Substitutions in a nanobody designed against a DUF2384 protein

The target is a DUF2384 domain-containing protein from Gammaproteobacteria.

Target sequence: MHNLAPEELKVITRSVMLILDNWGLESEQIVAVLGLSSGTRKRQLDKYRSSQAFPVDANLLKRLEHIIGISDALRTTFPRNQNMASGWLNTKHRRFNDQTLEIMMKEGTPGLSKIRSELDCTYAWSEN

Starting nanobody, numbered sequentially along the chain: QVQLQESGGGLVQAGGSLRLSCAASGSISDIVQHGWYRQAPGKLRELVAAINNYGKTYYADSVKGRFTISRDNAKNTVYLQMNSLKAEDTAVYYCNAARLEGPLPDEYWGQGTQVTVSS

A model of the two together, with the target as the first chain:
Amino acid sequence: MHNLAPEELKVITRSVMLILDNWGLESEQIVAVLGLSSGTRKRQLDKYRSSQAFPVDANLLKRLEHIIGISDALRTTFPRNQNMASGWLNTKHRRFNDQTLEIMMKEGTPGLSKIRSELDCTYAWSEN
Amino acid sequence: QVQLQESGGGLVQAGGSLRLSCAASGSISDIVQHGWYRQAPGKLRELVAAINNYGKTYYADSVKGRFTISRDNAKNTVYLQMNSLKAEDTAVYYCNAARLEGPLPDEYWGQGTQVTVSS
Repeated sequence: MHNLAPEELKVITRSVMLILDNWGLESEQIVAVLGLSSGTRKRQLDKYRSSQAFPVDANLLKRLEHIIGISDALRTTFPRNQNMASGWLNTKHRRFNDQTLEIMMKEGTPGLSKIRSELDCTYAWSEN
Repeated sequence: QVQLQESGGGLVQAGGSLRLSCAASGSISDIVQHGWYRQAPGKLRELVAAINNYGKTYYADSVKGRFTISRDNAKNTVYLQMNSLKAEDTAVYYCNAARLEGPLPDEYWGQGTQVTVSS
């Protein structure tokens, strides 16, 4: 299903970088969450923030889909309260026995999927 | 529907300082990041500095230590203090804001303000 034109990938690249920056991540955390080479420098990330697209890579593109989904779920769960959205990402969840951000950084695509599922489940069970 | 208005550009000698301002109006409650970008003739637009809702800042390596981005929430205005200016800082500077109201951020741009650094 994935036939992004080069211009579309540039837009998505900027969008994902904005999402990750909105989560308050440092450069090393961004590199880990995206699964980029550990040698990726801040200067390369700044190019992604400016005018360069991410490489065309199936594993990376899958991570982008999950990141966008997590961002959308956080936005609908904590409307107009970005501090609570960020706080949720730093929370240690009993189910994972780890902080959400650590799972994002360490577990790749499966970790992102777990976080999205937990967030969707939490939203469904929200109380008055 | 965010409107951004830059001010503060102009001509300055190398080593000098300028302060750019960007006033935001319209639907600004969902803005998650403000940024300053610049574009010199024949070059791609590049990130200069950004500030998010947490107050965290990002700077291009070429300006780090010389430029400071800040935000005054009461005035809905973002500033770029530019010190120790160099000829390579000459460019049109654009204010940017990103809103997160859907699955992907929407971005808004100002008209740009010229900064020219003379030797």

All structures and binding effects here are computed predictions, not experimental findings.

Q: In the starting design, the first reference, CDR2 Tyr54 hydrogen-bonds to the target's Ser86 and Asn22 backbone, Tyr58 lies against target Asp21 and Arg49, and CDR3 Leu104 meets target Ile68. What does Y54D/Y58Q/L104W do?

A: Predicted binding is about unchanged. Asp54 finds no lasting partner, Gln58 hydrogen-bonds to target Asp21 and Arg49, and Trp104 spreads over target Ile12, Ser15 and Ile68. Gains and losses may cancel.

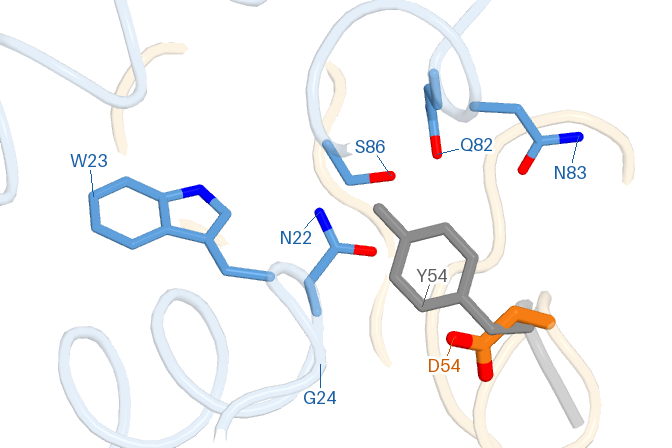
Y54D near target Asn22, Asn83 and Ser86, with the old side chain gray, the new one orange and target residues blue. Only one of the repeated predictions is pictured each time, with dashes for its possible hydrogen bonds; only those that persist from model to model count as bonds in the text.

Q: The backbone of CDR2 Tyr59 hydrogen-bonds to target Lys42. In CDR3, Leu100 grazes target Asn22, Ser71 and Arg75, and Leu104 touches target Ile68. How does Y59A/L100E/L104R fare?

A: It is predicted to bind far worse, and no reliable bound arrangement emerges. Replacing two leucines with charged residues may disrupt nonpolar packing, but no single substitution can be blamed.

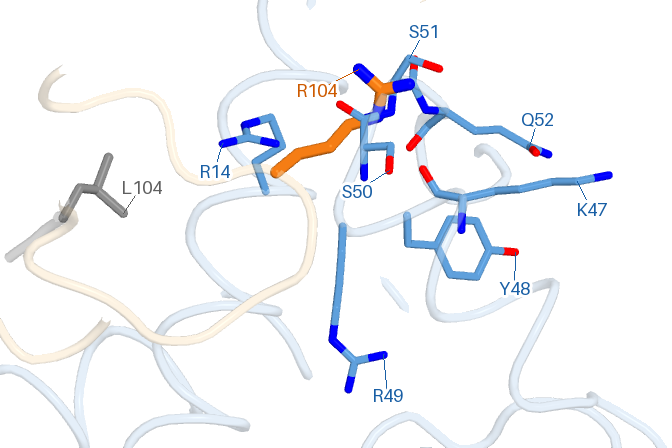
L104R, with the variant laid onto the reference's pose, shown with target Arg14 and Lys47 through Gln52.

Q: CDR1 Gln33 rests against target Leu18. What follows from Q33E?

A: The substitution is computed to be unfavorable. Glu33 still touches Leu18 but brings a negative charge close to target Asp21. Since the side chain hardly changes in size, repulsion is the likely cause.

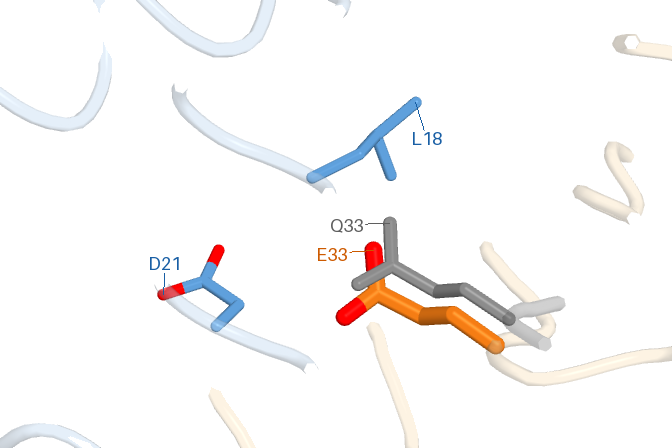
Q33E with target Leu18 and Asp21.

Q: CDR1 Val32 contacts target Asn22 and Gln82. What is the effect of V32W?

A: The design is expected to bind about as well as the reference. Trp32 covers target Leu18, Ile19 and Asn22, while the binder's Gln33 loses its contact with Leu18. The large ring seems to redistribute packing without a net gain.

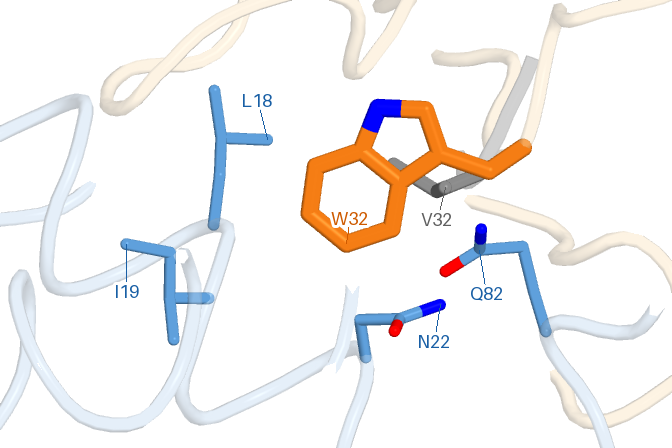
V32W with target Leu18, Ile19, Asn22 and Gln82.

Q: Besides its hydrogen bonds to target Asn22 and Ser86, the binder's Tyr54 leans on target Gly24 and Asn83. What happens with Y54H?

A: The substitution is computed to be neutral. His54 only brushes Asn22 and Ser86, which suggests that the tyrosine's many contacts contribute little.

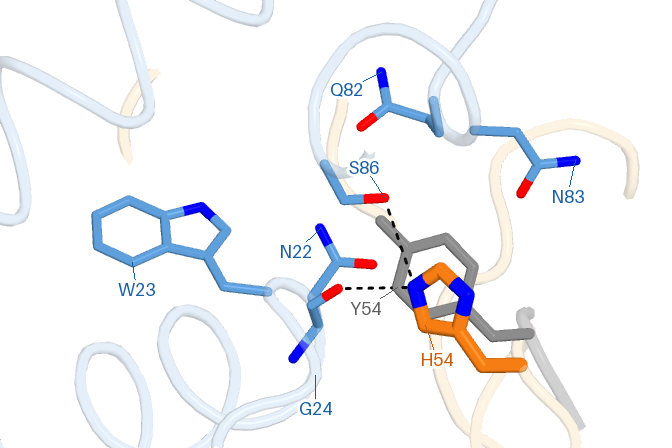
Y54H with target Asn22, Gly24, Asn83 and Ser86.

Q: The binder's Tyr54 sits by target Asn22 and Asn83, Tyr58 by target Asp21 and Arg49, and CDR3 Pro103 against target Asp72. How does Y54M/Y58F/P103L compare?

A: Little changes in predicted binding. Met54 makes only faint contact with Asn83, Phe58 keeps Asp21 but not Arg49, and Leu103 touches both Asp72 and target Ile68. Nonpolar replacements appear tolerable here, at least together.

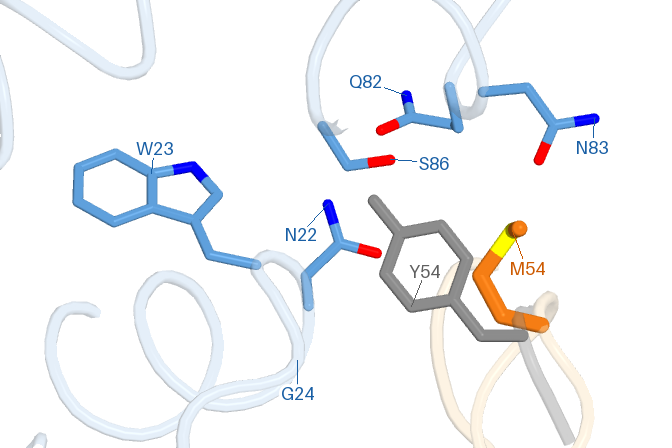
Y54M with target Asn22, Gln82, Asn83 and Ser86.

Q: The binder's Tyr59 hydrogen-bonds through its backbone to target Lys42. What does Y59S do?

A: An equally strong binder is expected, more or less. Ser59 makes the same backbone bond, so the aromatic ring is probably dispensable. The reference stays as it is.

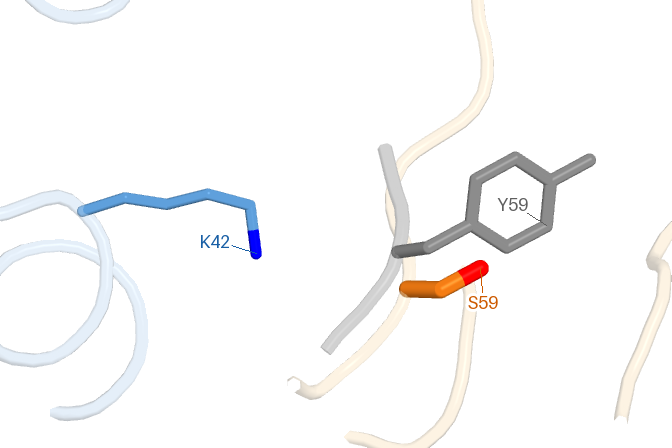
Y59S with target Lys42.

Q: CDR3 Gly102 makes a backbone hydrogen bond to target Arg75. What is the outcome of G102D?

A: This design is predicted to bind worse. Asp102 forms a salt bridge with Arg75 but also sits near the negatively charged target Asp72, which the binder's Pro103 no longer touches. Repulsion, or the loss of glycine's backbone freedom, may outweigh the new ion pair.

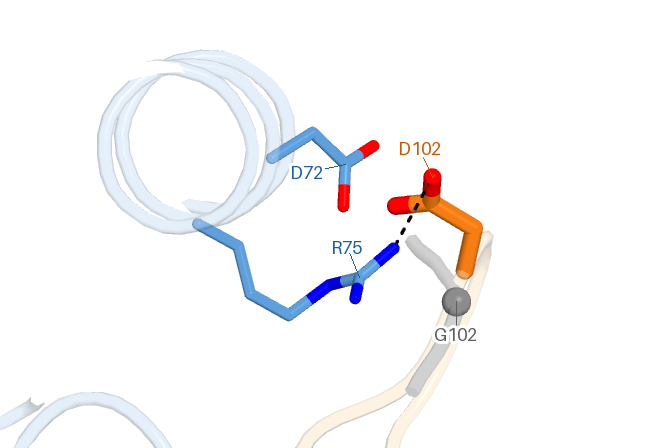
G102D with target Asp72 and Arg75.

Q: In CDR3, Leu100 lightly touches the target near Arg75, Pro103 meets target Asp72, and Pro105 nestles against target Ser15, Leu18 and Ile19. What comes of L100I/P103E/P105K?

A: A far weaker binder is expected, with no trustworthy complex to inspect. Judging from the reference, Glu103 would face an acid and Lys105 a largely nonpolar patch. Losing both prolines could also loosen the loop, and these possibilities cannot be separated.

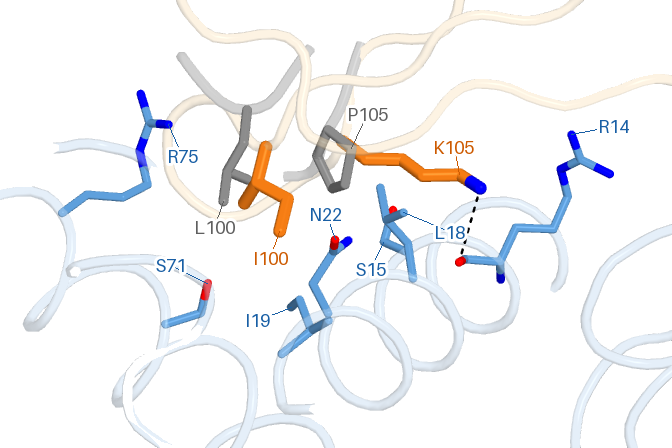
P105K and L100I with target Arg14, Ser15, Leu18, Ile19, Asn22 and Arg75.

Q: CDR2 Asn52 hydrogen-bonds to the backbone of target Asp21. The binder's Gly102 bonds to target Arg75, and Pro105 covers target Ser15, Leu18 and Ile19. How does N52T/G102I/P105R fare?

A: The combination is computed to be unfavorable. Thr52 touches target Asn22 and Ile102 touches target Asp72 and Arg75, but neither retains the old hydrogen bond. Arg105 gains hydrogen bonds to target Arg14 and Ser15, yet leaves Ile19 and puts its charge near that of Arg14. Any of these drawbacks could contribute.

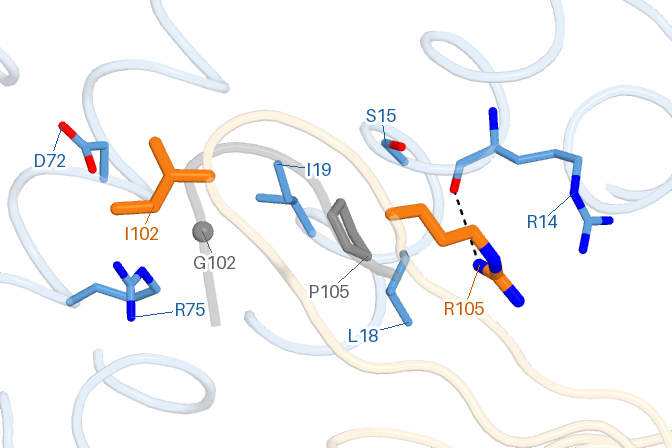
P105R and G102I with target Arg14, Ser15, Leu18, Ile19, Asp72 and Arg75.

Q: The backbone of CDR3 Glu101 hydrogen-bonds to target Arg75. What does E101Y do?

A: The prediction is essentially unchanged binding. Tyr101 preserves the backbone bond. The glutamate has no salt bridge to lose, which probably explains why its charge is expendable.

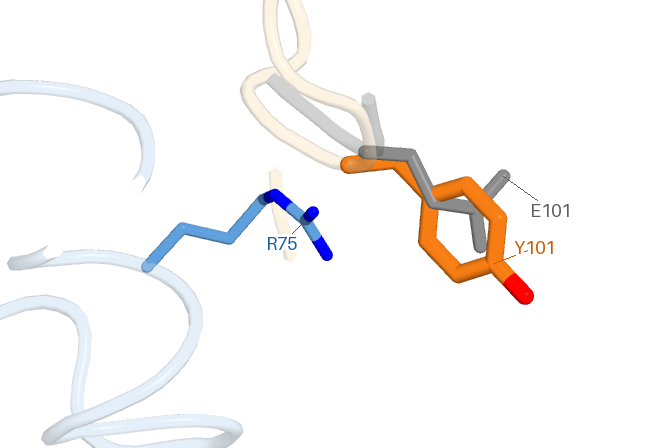
E101Y with target Arg75.

Q: CDR1 Ser29 has no lasting target contact, the binder's Tyr59 bonds to target Lys42, and Pro105 lies on target Ser15, Leu18 and Ile19. What follows from S29L/Y59W/P105D?

A: The design is predicted to bind much worse, and its placement on the target is uncertain. A carboxylate would suit the Leu18 and Ile19 surface poorly. That fits the other designs with a charge at binder position 105, although each carries additional substitutions.

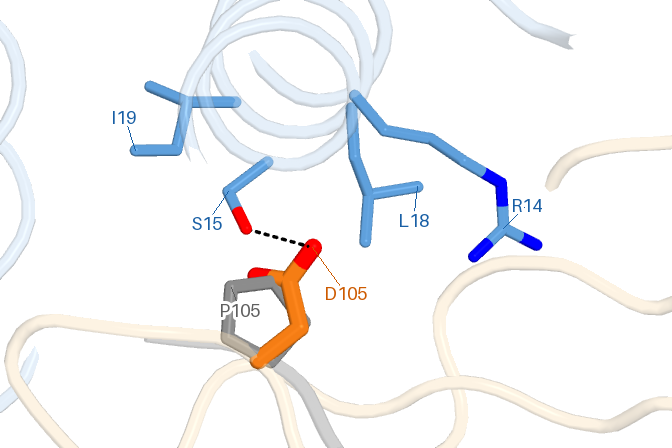
P105D with target Arg14, Ser15, Leu18 and Ile19.

Q: The binder's Tyr58 rests against target Asp21 and Arg49. What is the effect of Y58F alone?

A: It is computed to make no appreciable difference. Phe58 stays on Asp21 and lets go of Arg49, so neither that contact nor the tyrosine hydroxyl seems important.

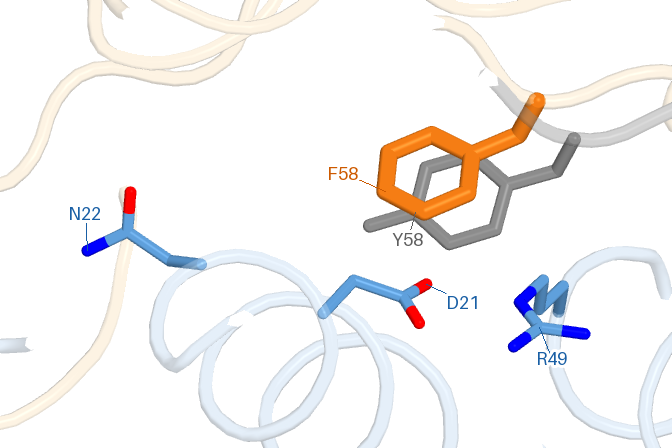
Y58F with target Asp21, Asn22 and Arg49.

Q: Starting again from Tyr58, beside target Asp21 and Arg49, what does Y58R do?

A: This design is predicted to bind better and becomes the reference. Arg58 touches both residues and forms a salt bridge with Asp21, which tyrosine, phenylalanine and glutamine cannot do. That pairing apparently outweighs the nearby positive charge of Arg49. The binder's Tyr54 also shifts toward target Asn83.

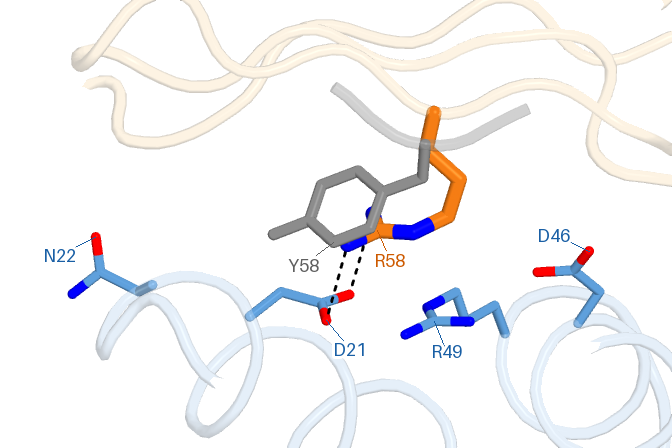
Y58R with target Asp21, Asn22, Asp46 and Arg49.

Q: With Arg58 in place, the binder's Tyr54 hydrogen-bonds to the backbone of target Gln82 and Asn83. CDR2 Lys56 forms a salt bridge with target Glu26, and CDR3 Asp106 has no steady partner. How does Y54R/K56R/D106T compare?

A: It is expected to be a stronger binder, and all three substitutions pass into the new reference. Arg54 hydrogen-bonds to the backbone of target Asn22, Arg56 keeps the Glu26 salt bridge, and Thr106 remains without a partner. Framework Tyr37 and Trp109 gain packing against target Arg14. A more positive CDR2 may suit the acidic Asp21 and Glu26 region, but no substitution is tested separately.

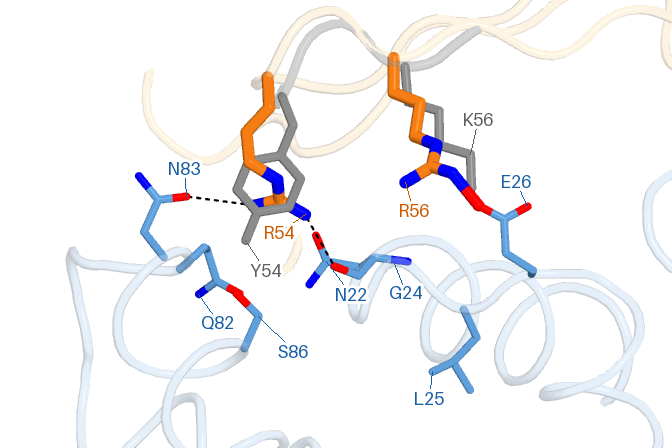
Y54R and K56R with target Asn22, Glu26, Gln82, Asn83 and Ser86.

Q: In this reference, Arg58 pairs with target Asp21, Gly102 bonds to target Arg75, and Leu104 contacts target Ser15 and Ile68. What happens with R58F/G102W/L104S?

A: The set is computed to be strongly unfavorable. Phe58 touches Asp21 without a salt bridge, Trp102 meets Ile68 instead of bonding to Arg75, and Ser104 merely skims target Val11. The binder's Pro103 and Pro105 also lose contact with target Asp72 and Ile19, respectively. Weakening CDR2 and CDR3 together probably accounts for the size of the drop.

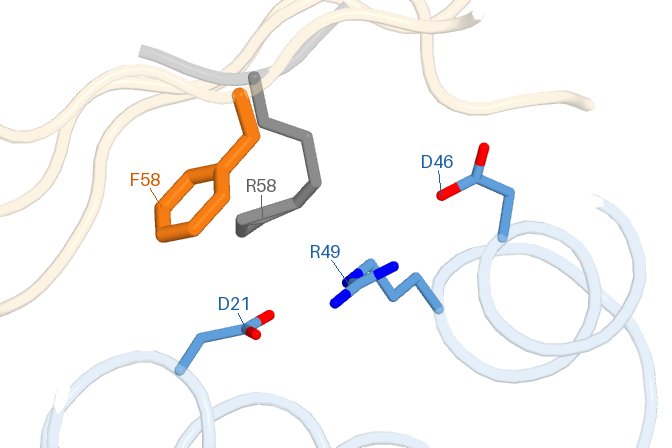
R58F with target Asp21, Asp46 and Arg49.

Q: The binder's Gly102 bonds to target Arg75, Pro103 touches target Asp72, and Leu104 lies against target Ser15 and Ile68. What does G102Y/P103Y/L104S do?

A: A weaker binder is expected, so the reference is retained. Tyr102 contacts Asp72 and Arg75 and hydrogen-bonds to target Thr76, the Tyr103 backbone bonds to Asp72, and Ser104 bonds to Ser15. These polar contacts may not repay the lost Ile68 packing and the loss of glycine and proline from the loop. Framework Tyr37 also parts from target Arg14.

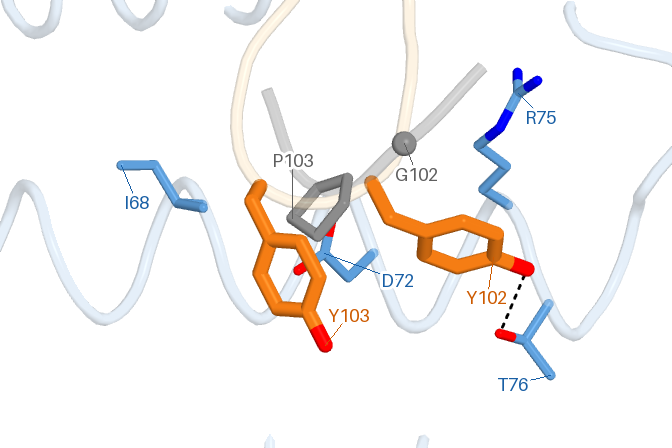
G102Y and P103Y with target Ile68, Asp72, Arg75 and Thr76.

The best design overall carries Y54R/K56R/Y58R/D106T. It is predicted to bind far better than the starting nanobody, and its interface is modelled with confidence.

Final sequence: QVQLQESGGGLVQAGGSLRLSCAASGSISDIVQHGWYRQAPGKLRELVAAINNRGRTRYADSVKGRFTISRDNAKNTVYLQMNSLKAEDTAVYYCNAARLEGPLPTEYWGQGTQVTVSS

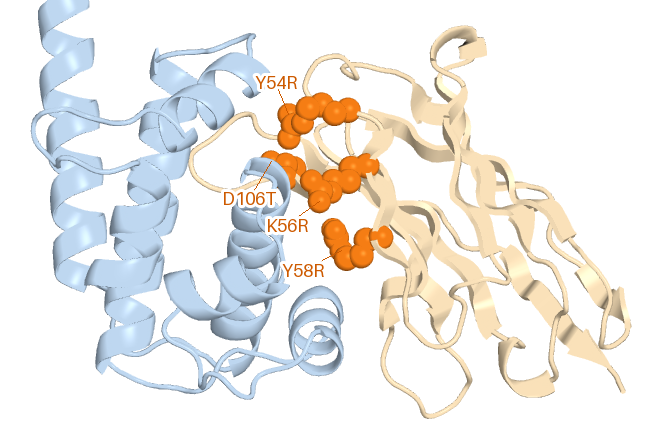
The whole final complex, with the target pale blue, the binder pale orange and side chains that differ from the start as orange spheres.

The predictions favor positive side chains in CDR2, facing target Asp21 and Glu26. Arginine at binder position 58 has the clearest support, while Arg54, Arg56 and the CDR3 residue Thr106 are supported only as a group.

In CDR3, they favor glycine at 102, with its backbone bonded to target Arg75, and nonpolar residues at 103 to 105: Pro103 by target Asp72, a sizable side chain at 104 against target Ile68, and Pro105 on target Ser15, Leu18 and Ile19. The binder's Gln33, Ala98 and Glu107 also cover Leu18. Glu107, Tyr37 and Trp109 hold target Arg14, and framework Leu44, Leu47 and Asp61 extend the interface to target Ser51, Arg49 and Lys42. Of these supporting residues, only Gln33 is ever varied.

Binder positions 32, 54, 59 and 101 each tolerate a quite different side chain. The predictions argue against acids at binder positions 33 and 102, near target Asp21 and Asp72. Less certainly, because the evidence comes from combined substitutions, they also disfavor bulk at 102, serine or arginine at 104, and either charge at 105.